User: The target is a PIN domain-containing protein: MTEPDLPPVRLVLDRSALLAYLAGSMDVAEPIHEVAQDGVRFGVPAIVVAEVLAVADDPADRAMLHRLLERSACAVLSTWGEDWQELAYWRNFTGRVDLAAVVMAVLEHDACVLTGEAKVYGDGADLPVIRFPA

The starting binder is a nanobody, numbered sequentially along its chain: QVQLVESGGGLVQAGGSLRLSCAASGFDVDHQTVWWYRQAPGKEREWVAAIDSKRGPIWYADSVKGRFTISRDNAKNTVYLQMNSLKPEDTAVYYCNVPIFEDMWHVGEYWGQGTQVTVSA

A model of the two together, with the target as the first chain:
């Protein structure tokens, strides 16, 4: 099966990064801008979007999120049913299903994760992490 | 007013070449990342190539590496896609795209109307 070519995903946003973006953090906005300027994409797992929408009550924040997700440089990333064993493994490792989806996306795309809570990924995950102050 | 106009498409035999142009107005191509996409009938739009906002990296989809070359001519404010060794599977409408940042939270997405490329066996 031949999949369509898509620009590579080089940066994955977790829940902390997406919330900080909505809060106006330049520490998150700048890496997102640089990704588009480099001709690549940033990724947001769909599970992370769902978690953020659960706590984003302000209509302005929801509009801001929708605009971000609609960018050509944004990839909303799926978690596939056939990957249930890997999802379970990373859920157990990180303690959260949204973090599990992030880890899986980082590994699939050979990307970095942008995070304000780097410790949740542990020392043993060997993930490329870009930190911002939370 | 940001505008993008693609041209240079046409009918060509397999193994042939075409050069597509993306003529820009309302912004300078040397300060913007410009993306090429294509869409074949009944298929999802797919990415072809990108040239970044500086003299940095040029990116190509695996399906076109070694055959297609993206470049820009700042004097003409135009981005080119040179397509060599064309195959029937390259048949598509080709689009250029530019994301223009008004600020870090507001981005305008601009697309051209597209130019048809048809590669016969």
């Amino acid at each position: 099966m031949t999949e369509p070519d898509l620009p590579p995903v080089r940066l994955v946003l977790d829940r902390s990064a997406l919330l900080a973006y909505l809060a106006g953090s330049m520490d998150v906005a700048e890496p997102i801008h640089e990704v588009a300027q480099d001709g690549v994409r940033f990724g947001v797992p769909a599970i992370v979007v769902a978690e953020v929408l659960a706590v984003a009550d302000d209509p302005a924040d929801r509009a801001m999120l929708h605009r971000l997700l609609e960018r050509s440089a944004c990839a909303v990333l799926s978690t596939w049913g056939e990957d249930w064993q890997e999802l379970a493994y990373w859920r157990n490792f990180t303690g959260r299903v949204d973090l599990a989806a992030v880890v899986m996306a980082v590994l699939e795309h050979d990307a970095c994760v942008l995070t304000g809570e780097a410790k949740v990924y542990g020392d043993g995950a060997d993930l490329p992490v870009i930190r911002f102050p939370a | 007013q940001v505008q993008l106009v693609e041209s240079g498409g046409g009918l060509v035999q397999a193994g042939g070449s075409l050069r597509l142009s993306c003529a820009a107005s309302g912004f300078d191509v040397d300060h913007q990342t410009v993306w090429w996409y294509r869409q074949a009938p009944g298929k999802e739009r797919e990415w072809v190539a990108a040239i970044d906002s500086k003299r940095g990296p040029i990116w190509y989809a695996d399906s076109v590496k070694g055959r297609f070359t993206i470049s820009r001519d700042n004097a003409k404010n135009t981005v080119y896609l040179q397509m060599n060794s064309l195959k029937p599977e390259d048949t598509a409408v080709y689009y250029c795209n530019v994301p223009i940042f008004e600020d870090m939270w507001h981005v305008g997405e601009y697309w051209g109307q597209g130019t048809q490329v048809t590669v016969s066996a």

Model: All structures and binding outcomes here are computed predictions, not measurements.

User: What happens with the binder swaps S53N and F101V?

Model: The modelled interface deteriorates sharply. In the starting baseline, S53 in CDR2 hydrogen-bonds to target Q37, and F101 in CDR3 rests against target H33 and A36. The variant has no reliable placement, so neither swap can be singled out.

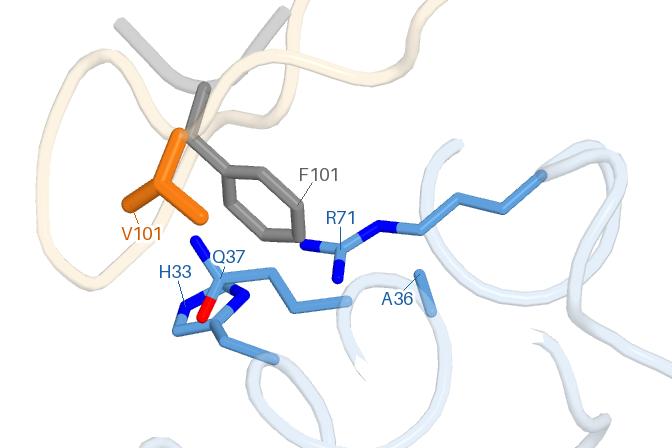
F101V is shown near target H33 and A36, with the old side chain gray, the new one orange and target residues blue. Throughout, dashed lines are the polar contacts of just the one model drawn; the discussion ignores those that don't recur across predictions.

User: What about F101H with E109L, both in CDR3?

Model: This is expected to be a much weaker binder. E109 hydrogen-bonds to target S72 and lies against R71. Leucine cannot make side-chain hydrogen bonds, and histidine is more polar than phenylalanine, but the new contacts are uncertain.

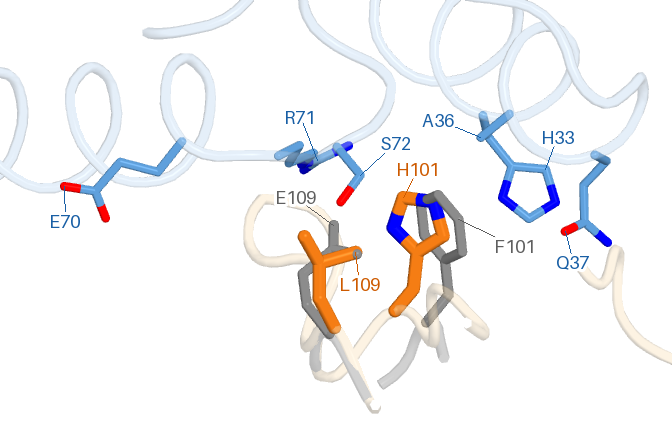
F101H and E109L are overlaid on the baseline pose near target H33, R71 and S72.

User: And D52M with S53Y, in CDR2?

Model: The pair is predicted to weaken binding greatly, leaving no dependable pose. Methionine removes a negative charge beside target D38, but tyrosine may be too bulky where S53 meets target Q37.

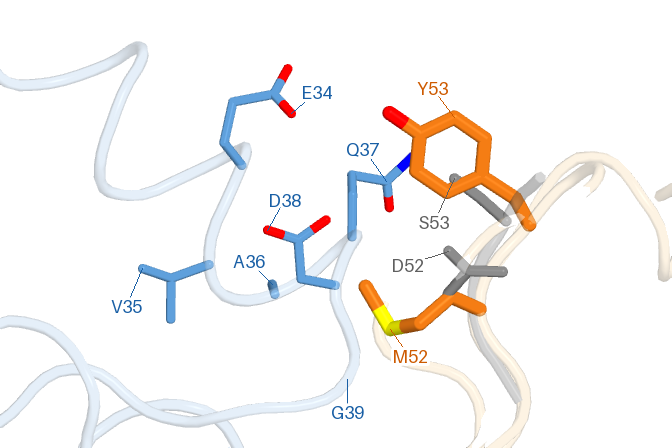
D52M and S53Y are overlaid on the baseline pose beside target Q37 and D38.

User: How do N97F and F101Y fare in CDR3?

Model: The modelled interface improves, and this becomes the baseline. N97 only grazes target S72, whereas F97 packs against it. Y101 keeps the ring contacts with target H33 and A36, though binder T33 loses its hydrogen bond to the A36 backbone. Fuller packing may explain the gain, but neither swap is tested alone.

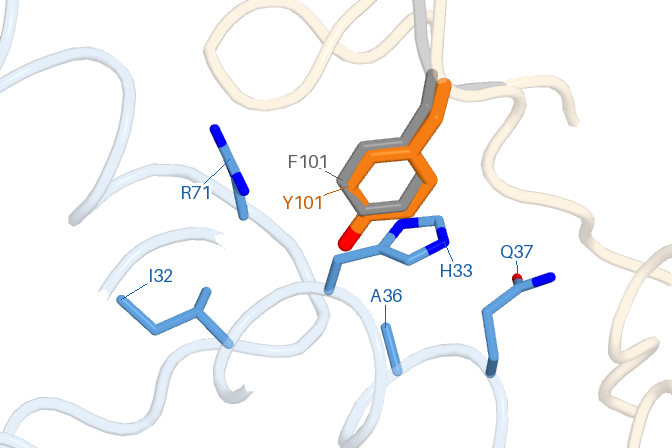
F101Y appears with target H33, A36 and R71.

User: What does T33V do in CDR1?

Model: It is predicted to strengthen binding and is carried forward. Threonine hydrogen-bonds to the backbone of target Q37; valine still touches Q37 and bonds to it through its own backbone. Binder A50 and S53 gain packing against target G39 and Q37, respectively, suggesting that the neighboring loop settles closer.

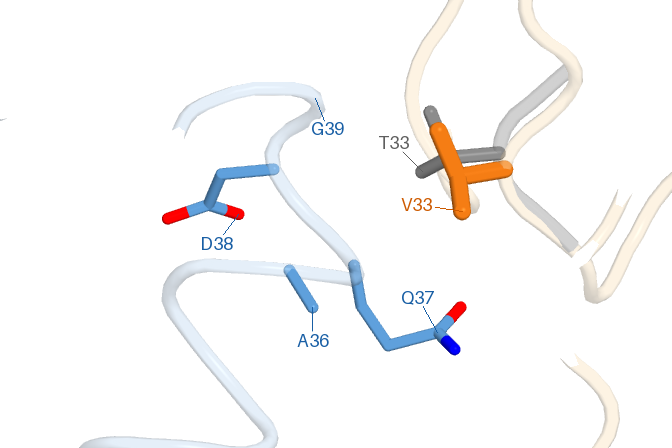
T33V is drawn beside target A36, Q37 and G39.

User: What about V33S with I58D?

Model: The variant is expected to be a stronger binder, and both swaps join the baseline. S33 keeps valine's contacts and adds hydrogen bonds to target Q37 and the A36 backbone, while binder W35 gains contact with A36. Position 58 in CDR2 has no consistent target contact before or after, so the small hydroxyl side chain is a plausible but unproven cause.

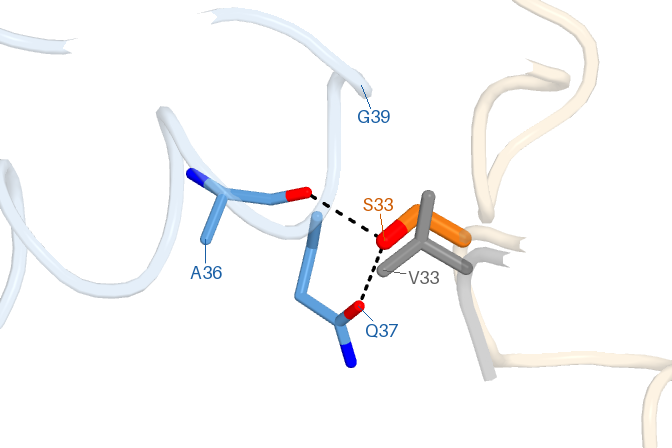
V33S is shown with target A36, Q37 and G39.

User: And F97E?

Model: The modelled interface deteriorates, so F97 stays. Glutamate only brushes target S72, where the ring sits firmly, and binder W35 loses contact with target A73. This spot seems to favor a broad nonpolar surface.

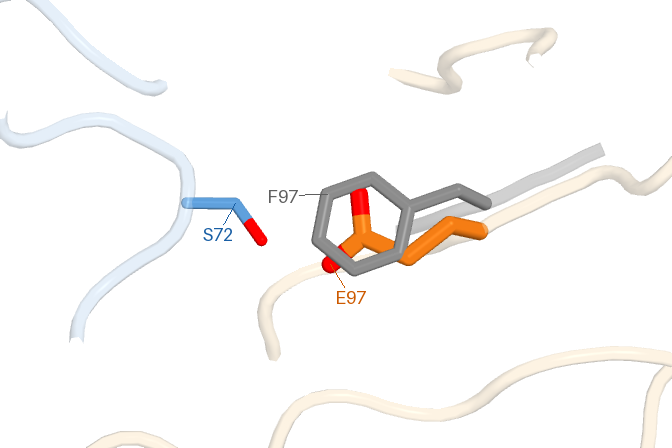
F97E appears beside target S72.

User: How about Y101M with M104K, in CDR3?

Model: Predicted binding is much weaker. In the baseline, Y101 touches target H33 and A36 and hydrogen-bonds to R71; methionine retains only H33. M104 covers target M26, A29 and H33; lysine retains only M26. Hydrogen bonds from binder S33 to target Q37 and binder H106 to target R67 also disappear.

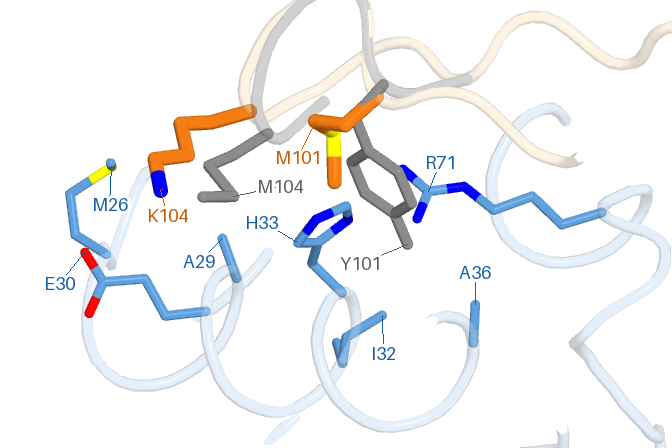
Y101M and M104K are drawn among target M26, A29, H33, A36 and R71.

User: What does W105V do in the same loop?

Model: It is predicted to weaken binding severely. W105 spreads across target Y21, G24, M26, A29 and M64, whereas the variant cannot be placed reliably. Valine is probably too small to cover this largely hydrophobic patch.

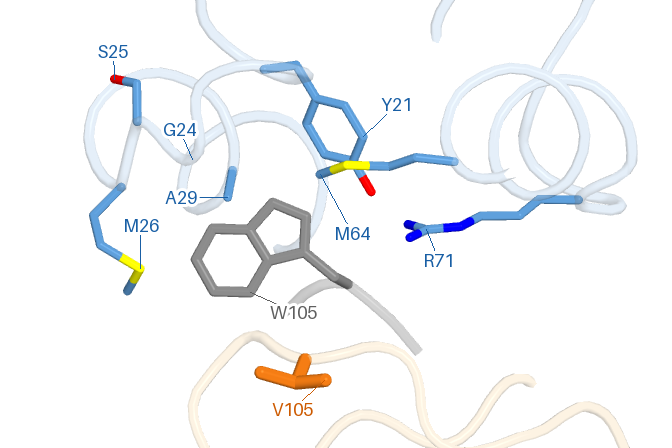
W105V is overlaid on the baseline pose near target Y21, M26, A29 and M64.

User: And S33L?

Model: The modelled interface deteriorates drastically, with no trustworthy pose. Leucine lacks serine's hydroxyl for bonding to target A36 and Q37. Valine also lacks one yet is accommodated, so size is the likelier problem.

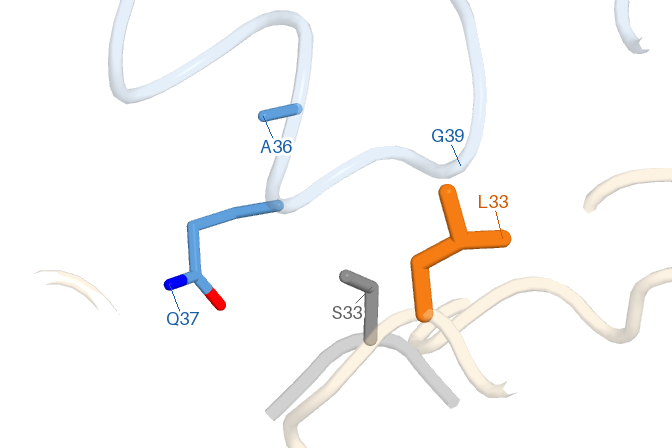
S33L is shown next to target A36, Q37 and G39.

User: What about S33R with S53D?

Model: A far weaker binder is expected. R33 trades serine's bonds with target A36 and Q37 for one to the D38 backbone, and D53 loses hold of target Q37. Binder W35 also parts from target A36, V40 and A73. A new contact between binder M104 and target E30 apparently cannot compensate.

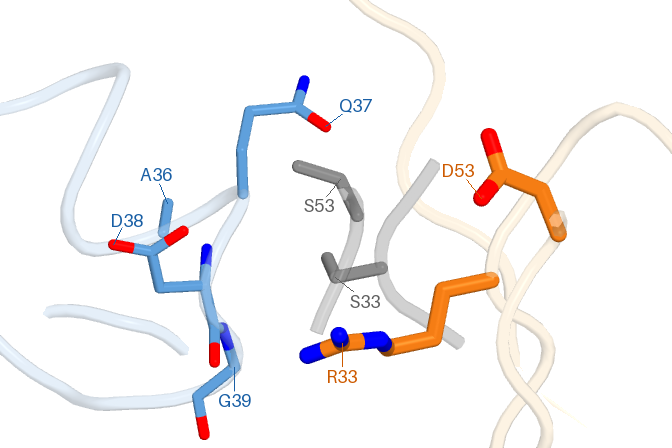
S33R and S53D appear with target A36, Q37 and D38.

User: How do S53T and Y101T fare?

Model: Together they are predicted to weaken binding greatly. T53 keeps its packing and backbone pairing with target Q37 but drops another hydrogen bond to it. T101 gains a bond to target H33 while losing A36 and R71, perhaps for lack of reach. Binder S33 also loses a bond to target Q37, and binder W35 leaves target V40.

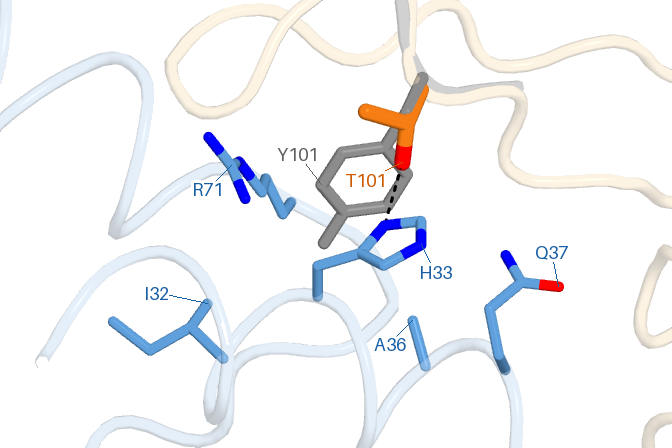
Y101T is drawn near target H33, A36 and R71.

User: And W59I, in CDR2, with Y101N?

Model: The modelled interface deteriorates. W59 lies against target P8, R10 and V40 and bonds to the D38 backbone; isoleucine touches only P8 and G39. N101 retains just target H33. CDR3 gains contacts through P99, D103 and M104, but these seem insufficient to replace two aromatic side chains.

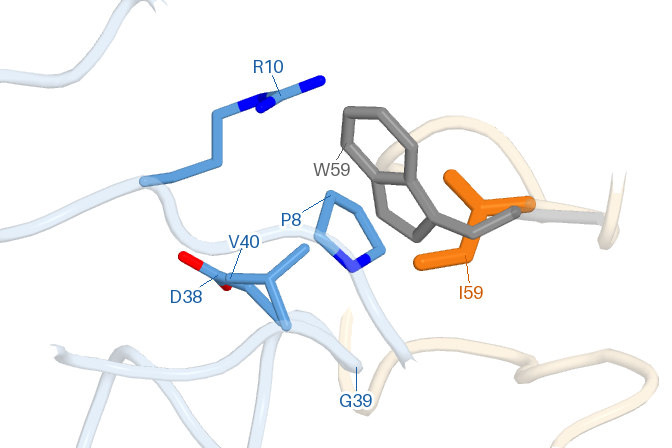
W59I is shown among target P8, R10, D38, G39 and V40.

User: What happens with D52L and H106V?

Model: Binding is expected to be much weaker, and the pose is unresolved. Valine cannot reproduce the side-chain hydrogen bond from H106 in CDR3 to target R67. Removing the binder's charge near target D38 again brings no net gain, though the accompanying swap could mask a benefit.

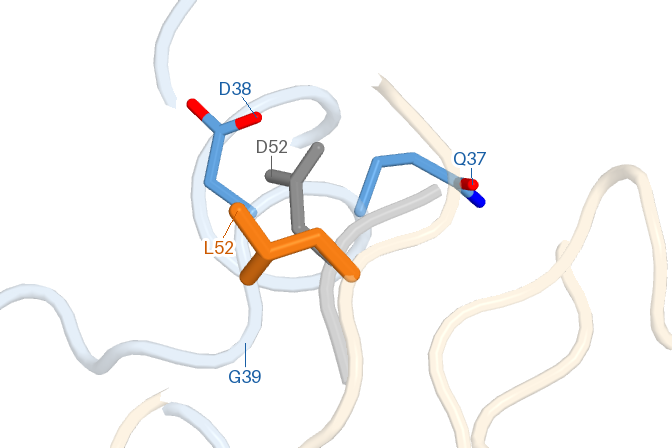
D52L appears beside target Q37, D38 and G39.

User: What about S33D with A50P?

Model: The modelled interface deteriorates badly, without a credible placement. Aspartate puts a charge where serine bonds to target A36 and Q37, and proline may distort CDR2 where A50 meets target G39. Either could be responsible.

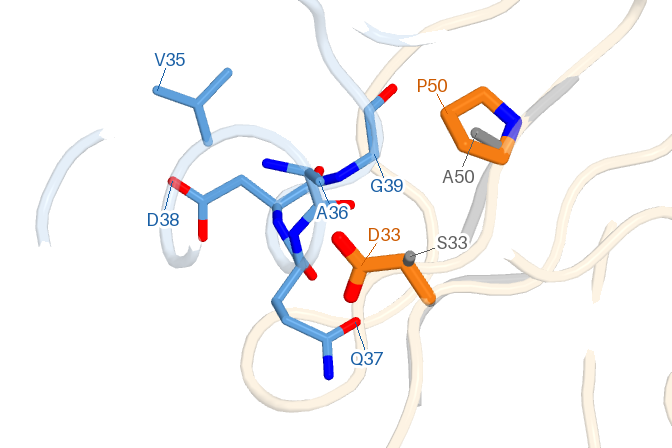
S33D and A50P are overlaid on the baseline pose near target A36, Q37 and G39.

User: How about Q32L with W35F, in CDR1?

Model: This is expected to be a much weaker binder. L32 loses glutamine's hydrogen bond to target Q37. W35 spans target P7, A36, G39, V40 and A73, while the smaller ring reaches only P7 and G39. Bonds from binder S33 to target Q37 and binder H106 to target R67 are lost too.

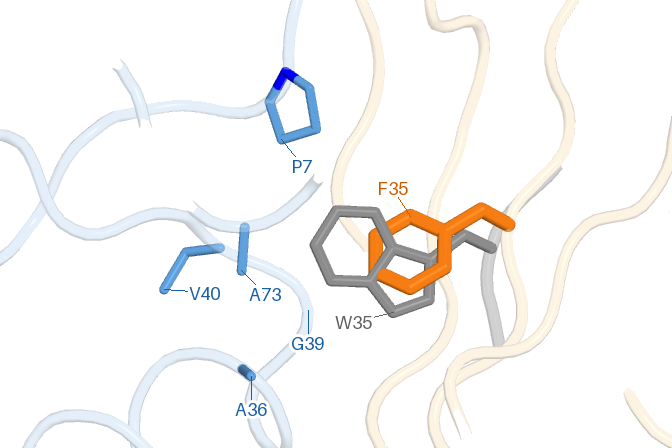
W35F is drawn with target P7, A36, G39, V40 and A73.

User: And F97E with Y101W?

Model: Predicted binding weakens sharply, and no clear pose emerges. F97E is already unfavorable alone. The larger drop here suggests that tryptophan fits poorly where tyrosine meets target H33, A36 and R71.

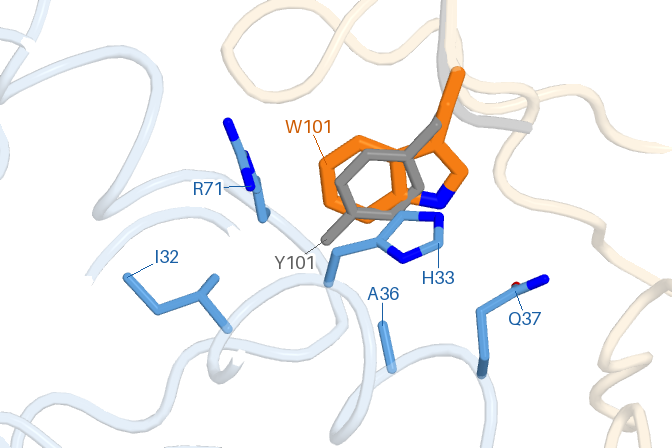
Y101W is shown near target H33, A36 and R71.

User: What do S33T and W105Y do?

Model: The modelled interface deteriorates greatly, leaving the new contacts uncertain. Threonine sits beside target Q37 in the starting design, so suspicion falls more on tyrosine covering less of the patch around target M26 and M64. The pair does not isolate that effect.

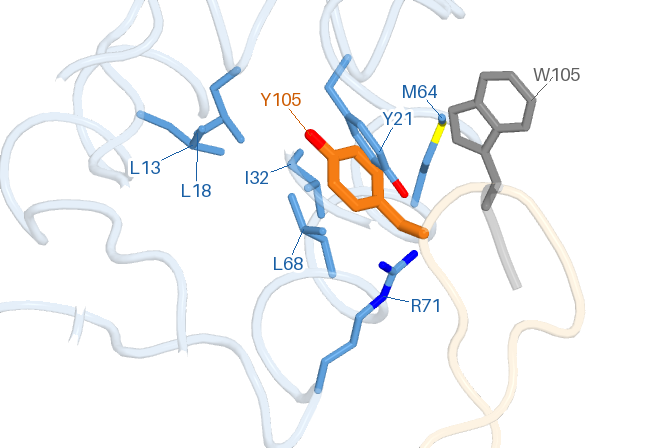
W105Y is overlaid on the baseline pose near target Y21, M64 and R71.

User: Which design is best overall?

Model: The baseline carrying T33S, I58D, N97F and F101Y is expected to be a far stronger binder than the start, and its interface is predicted with confidence. Its sequence is: QVQLVESGGGLVQAGGSLRLSCAASGFDVDHQSVWWYRQAPGKEREWVAAIDSKRGPDWYADSVKGRFTISRDNAKNTVYLQMNSLKPEDTAVYYCFVPIYEDMWHVGEYWGQGTQVTVSA

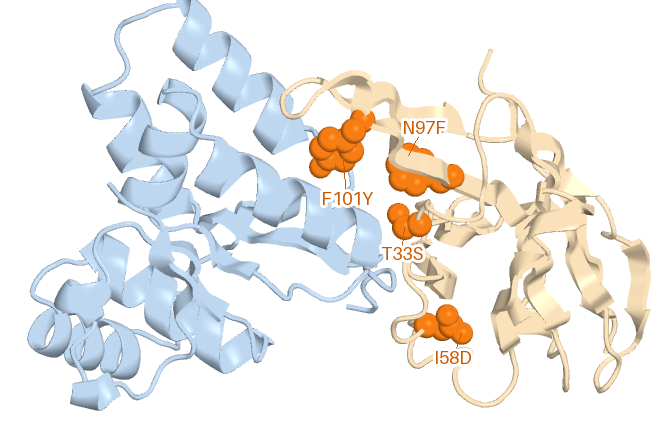
The whole complex shows the target in pale blue and the binder in pale orange, with side chains that differ from the start as orange spheres.

User: What does this target want from a binder?

Model: The predictions favor small polar side chains around target A36 and Q37, where binder S33 and S53 form hydrogen bonds, joined by Q32. They also favor aromatic coverage: W105 on the hydrophobic patch around target M26, F97 against target S72 and, judging from paired swaps, W35 and W59 near target V40 and Y101 against target H33 and A36.

Binder M104 adds nonpolar packing, while H106 and E109 bond to target R67 and S72, respectively. Framework residues E46, W47, A61 and S63 hold the target's N-terminal stretch, although no variant tests them.

The predictions most directly disfavor leucine's bulk at binder position 33, glutamate's charge at 97 and a small side chain at 105. Paired swaps also argue against shrinking W35 or W59, enlarging S53, or replacing Y101 with either a nonaromatic residue or a larger ring.